The target is pimeloyl-[acyl-carrier protein] methyl ester esterase from Enterobacterales, an enzyme of biotin synthesis. The binder is a nanobody, a single antibody domain that reaches its target mainly through three loops, CDR1, CDR2 and CDR3. Every structure and every effect on binding described here comes from a prediction model; none has been measured in a laboratory. Residues are counted sequentially along each chain, not by an antibody numbering scheme.

Target sequence: MKNLYRYSCGEGKLDFVMLHGWGMNSNAWRYIINRFGSHFRLHLFDLPGYGFSQSEESFTLPEISETVLKKAPPQAIWLGWSMGGCIASEIALRYPERVLALITVCSSPCFVSQHQWPRISWQVLSCFEQKLEDHLQNTLEQFLLLQTLGTLNSQRDTTSLKSFLFSRPLPKKEVLKAGLKILRYTDMRDSLNAISVPFLRIYGKLDALVPCKIAELLDEAWPHTESVIMHQSAHVPFISHTDDFLEVILYFYQKYFSH

Starting nanobody sequence: QVQLVESGGGLVQPGGSLRLSCVDSRSSSNRFLMNWYRQAPGKERELVAALFRSGMTSYADSVKGRFTISRDNAKNTVYLQMRDLKPEDTAVYYCNLATFGNIPNAPWGQGTQVTVSS

Computed backbone of the complex, before any changes:
Amino acid sequence: MKNLYRYSCGEGKLDFVMLHGWGMNSNAWRYIINRFGSHFRLHLFDLPGYGFSQSEESFTLPEISETVLKKAPPQAIWLGWSMGGCIASEIALRYPERVLALITVCSSPCFVSQHQWPRISWQVLSCFEQKLEDHLQNTLEQFLLLQTLGTLNSQRDTTSLKSFLFSRPLPKKEVLKAGLKILRYTDMRDSLNAISVPFLRIYGKLDALVPCKIAELLDEAWPHTESVIMHQSAHVPFISHTDDFLEVILYFYQKYFSH
Amino acid sequence: QVQLVESGGGLVQPGGSLRLSCVDSRSSSNRFLMNWYRQAPGKERELVAALFRSGMTSYADSVKGRFTISRDNAKNTVYLQMRDLKPEDTAVYYCNLATFGNIPNAPWGQGTQVTVSS
């Protein structure tokens, strides 16, 4: 992809690459850029097909990962929100020399329901897939509402998400369908145990898309990783609880990178 | 300027308990992430406990289950309650508040010595 949109800002020697979730763009980070960038150099991508990275083609998880990696700094902390967590995780597995640490935000190594795994319902995901054919914008708006549902300021934060989304070109439905395939078929539960760099997993207690019960299961399966559950947040803690979210990032930085 | 003063260290036998105090003269500790660190001789300073503004806590694996961090806002004091102390807990203990404004150059106090000897 020749014209991948990347916005780089901030002061600091430590680089963060920040990857948004399905259906969104890098405006999702709007509320944290100034404070986060006061001590770090940030690299915000619109993923292939999203926002200013418009494409007539859709991309697989490895293709997205390769495309982003070509425009990323030689080494960075990789922070992935939701579907962006799949991409950050893919890069950490395939190109560990490029990754100083992995941070996933409201993400899962396996989003879709199987046996006894905490998951989003197959029916919910299938409903979104069907609606994309005829009601793309309405489907995206309903998805934004689900991301904040149950939180104190759900309506305010949904309005913020809508503003961020509609300020840039919407993805084509083929891009959105390819993204749902990534969520439907990605399973990294076994492979991510091999990550040797610091790995922080941030969850929202009220998250309807990524159940926080995953945190406990993965603490047991991946004993060298760390999880944090933000008890008042749902799927977008960096919007709903900006100060608390940044506090978790600062905690992680101070634990592993400040001496 | 935040001024943090650590106290409560001392000599204790293995299995013993101590409670460290961190007094914030500026009454700002409830507005920030508050951390306890320790530094053993010849080693780098390590984070041992964190208290988030929300009341959430986090601990290093080496102290989990034995140490408890807490806050008394009326006294502007953050505590580290240490139980079942081991010789490897011997270190100077420091408290610090964390902000983007004080990384990487957070000012450190004098600390308080904890010595665990058989």
């Amino acid at each position: 992809m020749k014209n991948l949109y990347r916005y780089s800002c901030g002061e600091g020697k430590l680089d963060f690459v920040m990857l948004h979730g399905w259906g969104m763009n890098s405006n999702a980070w709007r509320y944290i850029i100034n404070r986060f960038g006061s001590h770090f150099r940030l690299h915000l991508f619109d993923l292939p097909g999203y926002g200013f990275s418009q494409s007539e083609e859709s991309f697989t998880l490895p293709e997205i990962s390769e495309t982003v990696l070509k425009k990323a700094p030689p080494q960075a902390i990789w922070l992935g929100w939701s579907m962006g967590g799949c991409i950050a995780s893919e890069i950490a597995l395939r190109y560990p020399e490029r990754v100083l640490a992995l941070i996933t935000v409201c993400s899962s190594p396996c989003f879709v329901s199987q046996h006894q795994w905490p998951r989003i319902s197959w029916q919910v995901l299938s409903c979104f897939e069907q609606k994309l054919e005829d009601h793309l914008q309405n489907t995206l708006e309903q998805f934004l509402l689900l991301q904040t549902l149950g939180t104190l300021n759900s309506q305010r934060d949904t309005t913020s998400l809508k503003s961020f989304l509609f300020s840039r070109p919407l993805p084509k439905k083929e891009v959105l369908k390819a993204g749902l395939k990534i969520l439907r078929y990605t399973d990294m539960r076994d492979s991510l145990n091999a990550i040797s760099v610091p790995f922080l997993r941030i969850y929202g207690k009220l998250d309807a898309l990524v159940p926080c019960k995953i945190a406990e299961l993965l603490d047991e399966a991946w004993p060298h990783t760390e999880s944090v559950i933000m008890h008042q947040s749902a799927h977008v803690p960096f919007i709903s609880h900006t100060d608390d979210f940044l506090e978790v990032i600062l905690y992680f930085y101070q634990k592993y990178f400040s001496h | 300027q935040v001024q943090l003063v650590e106290s409560g260290g001392g000599l204790v036998q293995p299995g013993g308990s101590l409670r460290l105090s961190c007094v914030d003269s500026r009454s700002s500790s409830n507005r920030f992430l508050m951390n306890w660190y320790r530094q053993a001789p010849g080693k780098e300073r390590e984070l041992v406990a964190a208290l988030f503004r929300s009341g959430m806590t986090s601990y290093a694996d080496s102290v989990k289950g034995r140490f408890t961090i807490s806050r008394d806002n009326a006294k502007n004091t953050v505590y580290l309650q240490m139980r079942d102390l081991k010789p490897e807990d011997t270190a100077v203990y420091y408290c610090n508040l964390a902000t983007f404004g004080n990384i990487p150059n957070a000012p450190w106090g004098q600390g308080t010595q904890v010595t665990v000897s058989s």

The site on the target is mostly helical, and it poses a mixed chemical problem. Acidic residues (Asp243, Asp244, Glu247) lie close in sequence to nonpolar and aromatic ones (Leu246, Val248, Leu250, Tyr251, Tyr253), while Arg35 and Lys255 add positive charge. A binder must cover the greasy surface and also offer the charged groups suitable polar partners. In the starting model, CDR1 and CDR2 meet the acidic residues and Tyr251, while Phe100 and Ile103 of CDR3 cover His39, Phe40 and Leu250. Each mutant below is compared with the parent sequence, meaning the best design so far.

## Mutant 1: Phe52 to Tyr and Ser58 to Tyr

This double swap in CDR2 is predicted to be strongly harmful, so the parent sequence stays as it is. In the parent, Phe52 packs against the target's Glu247, Val248 and Tyr251, while Ser58 hydrogen-bonds to Glu226 and Tyr251. For the mutant, the model finds no placement reliable enough to read contacts from. The cause therefore stays open, as does the share of each swap.

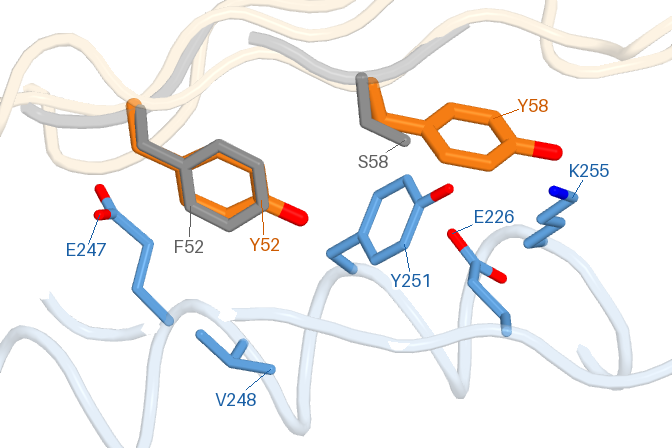
Phe52 to Tyr and Ser58 to Tyr, laid onto the earlier design's pose, with old side chains in gray, new ones in orange and target residues including Glu226, Glu247 and Tyr251 in blue. Throughout, dashed lines are the polar contacts of just the one model drawn; some don't hold up in repeat predictions, and the text doesn't count them.

## Mutant 2: Arg53 to Ser

Predicted affinity rises with this CDR2 swap, and the mutant becomes the new parent sequence. Arg53 forms salt bridges with the target's Asp244 and Glu247, and its backbone hydrogen-bonds to Glu247. Ser53 gives up the salt bridges but keeps the backbone bond and adds a side-chain hydrogen bond to Glu247. Perhaps a small polar group is enough to satisfy this acidic residue.

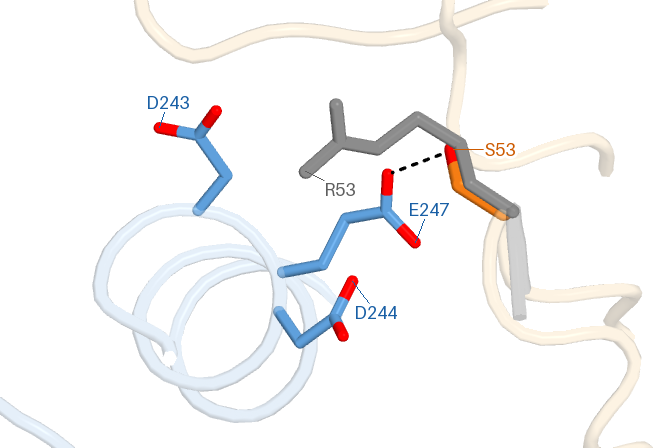
Arg53 to Ser, with target residues Asp243, Asp244 and Glu247.

## Mutant 3: Met56 to Arg

The predicted effect of this CDR2 swap is negative, and large; the parent sequence is kept. Met56 packs against the target's Val228, whereas Arg56 hydrogen-bonds to the backbone of Ile229. Elsewhere, Ser54 gains a hydrogen bond to Asp244, but Ser58 loses one to Tyr251, Asn96 loses one to Gln254, and the backbone of Phe100 loses one to His39. Those scattered losses may outweigh the gains.

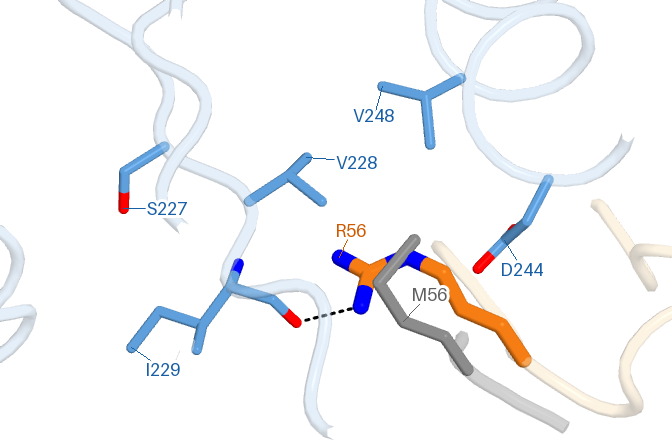
Met56 to Arg, with target residues including Val228, Ile229 and Asp244.

## Mutant 4: Ser58 to Met and Gly101 to Ser

With one swap in CDR2 and one in CDR3, this mutant scores above the parent sequence and replaces it. Ser58 hydrogen-bonds to the target's Tyr251 and packs on it. Met58 loses that bond, keeps the packing and also reaches Val228. Residue 101 makes only slight contact with His39 before and after. The added nonpolar contact at 58 is a plausible reason for the gain, but the swaps are not tested separately.

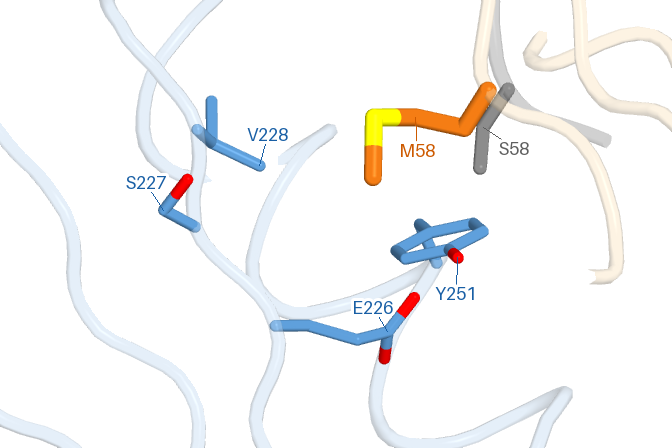
Ser58 to Met, with target residues including Glu226, Val228 and Tyr251.

## Mutant 5: Met56 to Arg

Repeated in the new parent sequence, this swap is predicted to make almost no difference, and it is not carried forward. Arg56 again trades packing on the target's Val228 for a hydrogen bond to the backbone of Ile229, now with a salt bridge to Asp244. Meanwhile the binder's Arg31 loses its salt bridges to Asp244 and Glu247. These charged gains and losses may roughly cancel, so the effect of arginine here seems to depend on its surroundings.

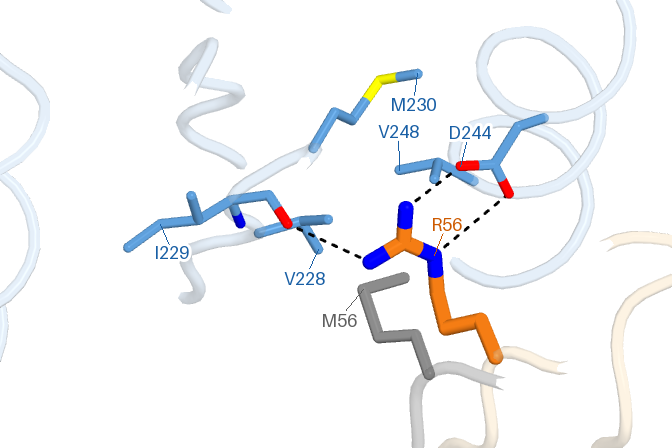
Met56 to Arg in the later parent, with target residues including Val228, Ile229 and Asp244.

## Mutant 6: Leu33 to Tyr

This CDR1 mutant is predicted to bind more weakly than the parent sequence, which is retained. Leu33 packs on the target's Leu250 and Tyr251. Tyr33 keeps both, adds packing on Glu247 and gains a hydrogen bond to Gln254. Locally that looks like an improvement, but nearby Arg31 loses its packing on Asp243 and its salt bridge with Glu247, which may be part of the cost.

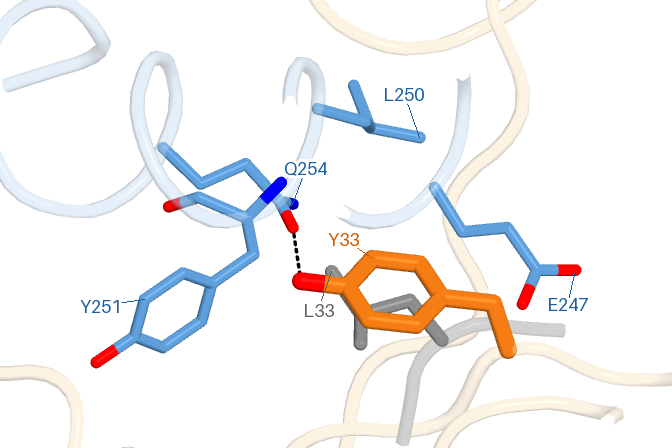
Leu33 to Tyr, with target residues Glu247, Leu250, Tyr251 and Gln254.

## Mutant 7: Ala98 to Tyr

Placing a large aromatic residue at this CDR3 position is predicted to be harmful, and the parent sequence stands. Ala98 packs on the target's Leu250; Tyr98 does too, and also touches Gln254. However, the binder's Asn35 and Asn96 both lose their hydrogen bonds to Gln254. The larger side chain may be displacing these polar contacts.

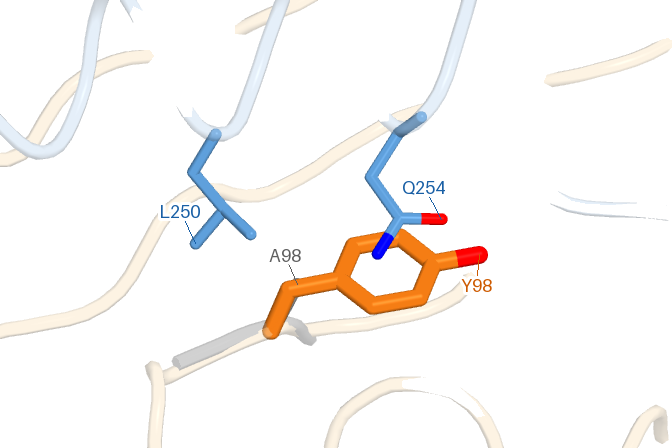
Ala98 to Tyr, with target residues Leu250 and Gln254.

## Mutant 8: Ser101 to Asp

Adding a negative charge at this point in CDR3 leaves predicted affinity about where it was, and the parent sequence is unchanged. Both Ser101 and Asp101 lie at the edge of the target's His39 with little contact. The backbone of Ile103 does lose a hydrogen bond to His39, without a clear predicted penalty. A side chain that contributes so little probably has little to lose.

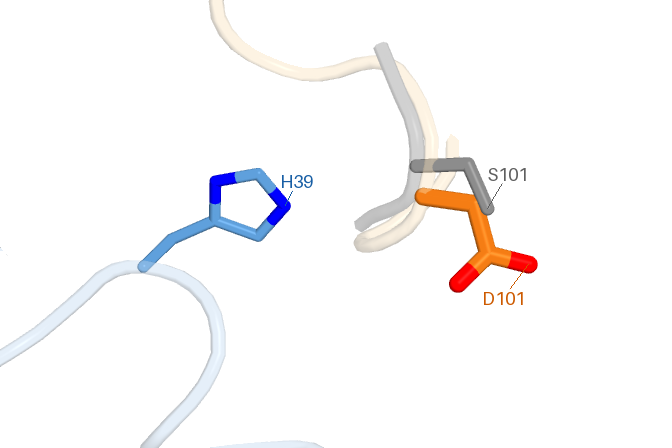
Ser101 to Asp, with target residue His39.

## Mutant 9: Phe52 to Thr

The predicted effect of this CDR2 swap is positive, and the mutant becomes the parent sequence. Phe52 packs on the target's Glu247, Val248 and Tyr251. Thr52 keeps only the contact with Glu247 but hydrogen-bonds to Asp244, and Ser54 gains a bond to the same residue. There are costs: Arg31 loses salt bridges to Asp244 and Glu247 and now lies near the like-charged Arg35. On balance, a small polar residue may suit this acidic patch better than a nonpolar ring.

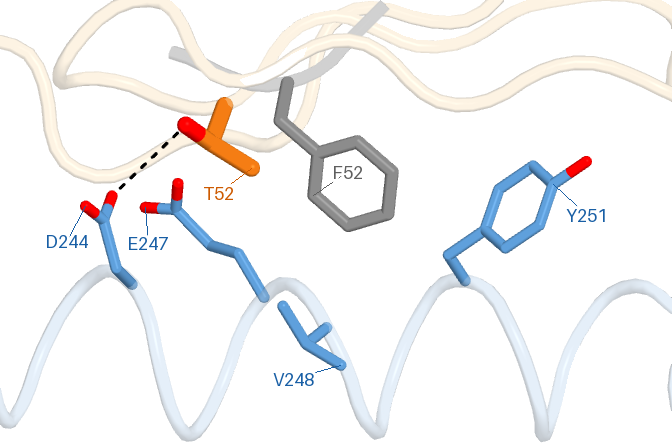
Phe52 to Thr, with target residues Asp244, Glu247, Val248 and Tyr251.

## Mutant 10: Leu33 to Met

This mutant scores below the parent sequence, so Leu33 remains. Both side chains are nonpolar, and both pack on the target's Glu247, Leu250 and Tyr251. The recorded change lies next door, where Arg31 loses its packing on Asp243 and its salt bridge with it. As with tyrosine at this position, disturbance of Arg31 may contribute to the loss.

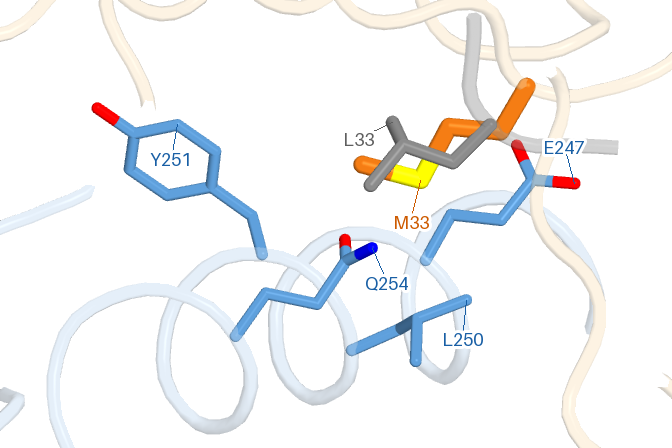
Leu33 to Met, with target residues Glu247, Leu250, Tyr251 and Gln254.

## Mutant 11: Arg31 to Thr and Thr52 to Arg

Together, these swaps in CDR1 and CDR2 are predicted to be severely harmful, and neither is kept. In the parent, Arg31 forms a salt bridge with the target's Asp243, and Thr52 hydrogen-bonds to Asp244. The mutant has no dependable modelled placement, so its contacts cannot explain the drop, nor can the swaps be told apart.

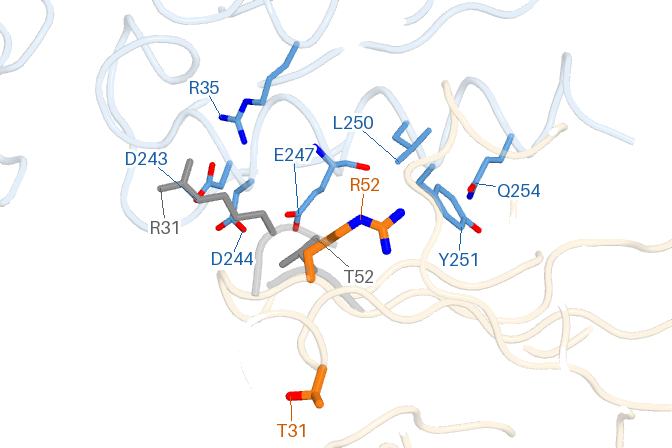
Thr52 to Arg and Arg31 to Thr, laid onto the earlier design's pose, with target residues including Arg35, Asp243, Asp244 and Glu247.

## Mutant 12: Tyr59 to Asn

Replacing this aromatic residue at the end of CDR2 is predicted to be harmless, neither better nor worse, and the parent sequence continues. The contact here is a hydrogen bond from the binder's backbone to the target's Tyr251, and it survives the swap. Since the side chain does not make that bond, its identity may matter little.

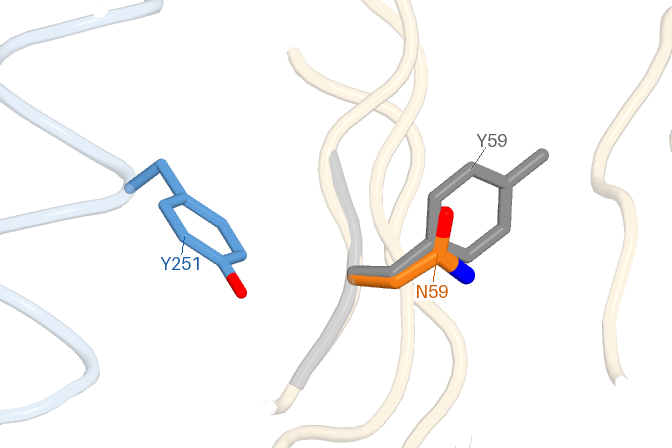
Tyr59 to Asn, with target residue Tyr251.

## Mutant 13: Thr99 to Ala

No real change is predicted for this CDR3 swap, and the parent sequence stays in place. Thr99 only grazes the target's Leu250, and Ala99 does the same. Trimming a side chain with so slight a role plausibly costs nothing.

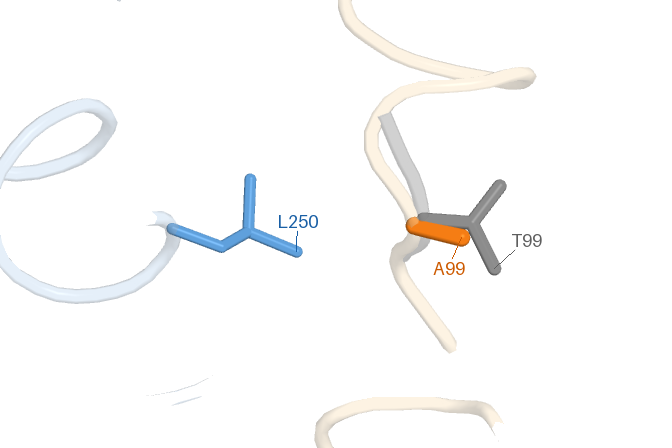
Thr99 to Ala, with target residue Leu250.

## Mutant 14: Phe32 to Tyr and Ser101 to Arg

This pair, in CDR1 and CDR3, scores level with the parent sequence and is not adopted. Residue 32 makes only marginal contact with the target's Glu247 in either form. At 101, a backbone hydrogen bond to Ser38 gives way to packing of Arg101 on the same residue. The simplest reading is that both positions are tolerant, though opposing effects could be hidden in the pair.

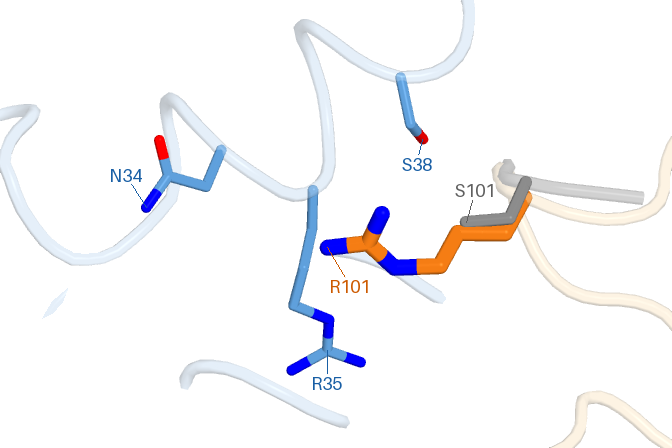
Ser101 to Arg, with target residues Asn34, Arg35 and Ser38.

## Mutant 15: Met58 to Asp

Predicted affinity falls sharply with this CDR2 swap, and the parent sequence is kept. Met58 packs on the target's Val248 and Tyr251. Asp58 gains a salt bridge with Lys255 and a hydrogen bond to Tyr251, but it loses Val248 and sits near the like-charged Glu226. Thr52 also loses its hydrogen bond to Asp244. Repulsion from Glu226 and the lost nonpolar contact probably outweigh the new salt bridge.

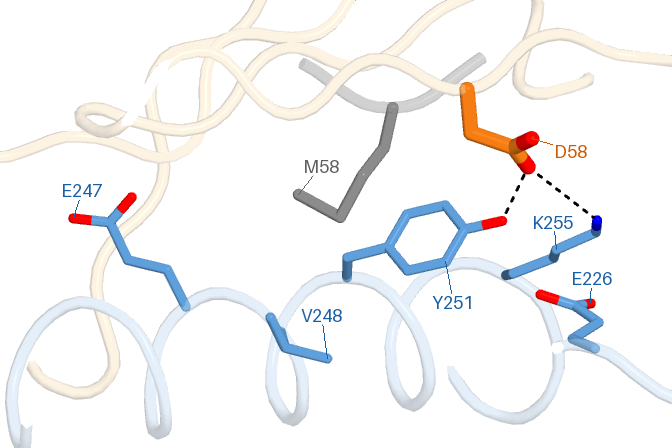
Met58 to Asp, with target residues including Glu226, Val248, Tyr251 and Lys255.

## Mutant 16: Ile103 to Thr

This CDR3 mutant is predicted to bind more weakly, leaving the parent sequence in place. Ile103 packs on the target's His39, Leu250 and Tyr253, while Thr103 holds no lasting contact. Ala98 and Phe100 pick up new contacts, but Arg31 loses its salt bridge with Asp243. A smaller, more polar side chain probably cannot replace isoleucine's nonpolar cover.

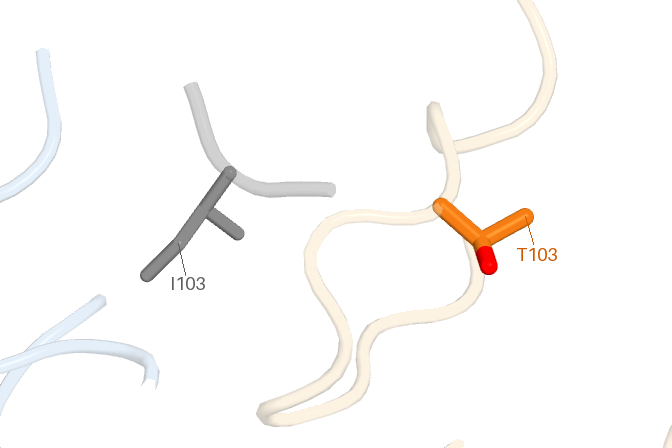
Ile103 to Thr, with the old binder laid onto the new pose and no target residue close enough to be drawn.

## The final design

The best design overall is the Phe52 to Thr mutant, which also carries Arg53 to Ser, Ser58 to Met and Gly101 to Ser. It is predicted to bind far more tightly than the starting nanobody.

Final nanobody sequence: QVQLVESGGGLVQPGGSLRLSCVDSRSSSNRFLMNWYRQAPGKERELVAALTSSGMTMYADSVKGRFTISRDNAKNTVYLQMRDLKPEDTAVYYCNLATFSNIPNAPWGQGTQVTVSS

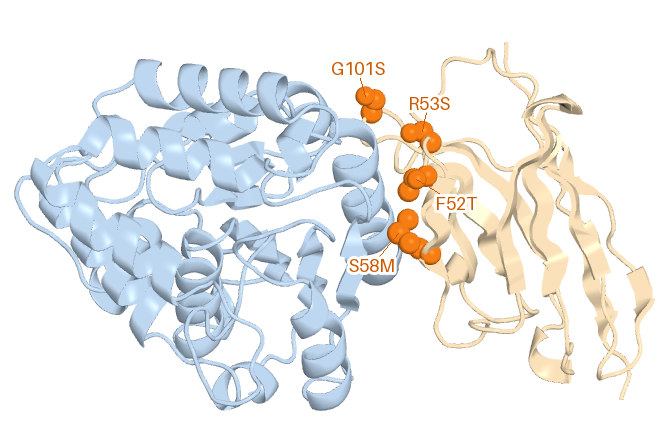
The whole final complex, with the target in pale blue, the binder in pale orange and the side chains that differ from the start as orange spheres.

## What this target wants from a binder

The predictions favor nonpolar side chains over the greasy part of the site. Leu33 outscores both tyrosine and methionine, and Ile103 outscores threonine. Phe100 covers Phe36, His39, Phe40, Ile249 and Leu250 in the final model, though it is never varied. Ala98 is best left small.

Against the acidic residues, small polar groups do well: Ser53 improves on arginine, and Thr52 on phenylalanine. Arg31 pairs with Asp243 and seems worth keeping, but its only replacement comes together with Thr52 to Arg, so that lesson is tentative.

At position 58, methionine is favored and aspartate is to be avoided. Methionine arrives alongside Ser101, however, and tyrosine is tried only in a pair, so neither result stands alone. At 56, methionine is the safer choice, since arginine ranges from strongly harmful to neutral depending on the parent.

Positions 59, 99 and 101 appear tolerant, as does 32, though less certainly, and could be varied for other purposes. The broader caution is that an added contact is no guarantee of a gain: several mutants acquire hydrogen bonds or salt bridges and still score below their parent.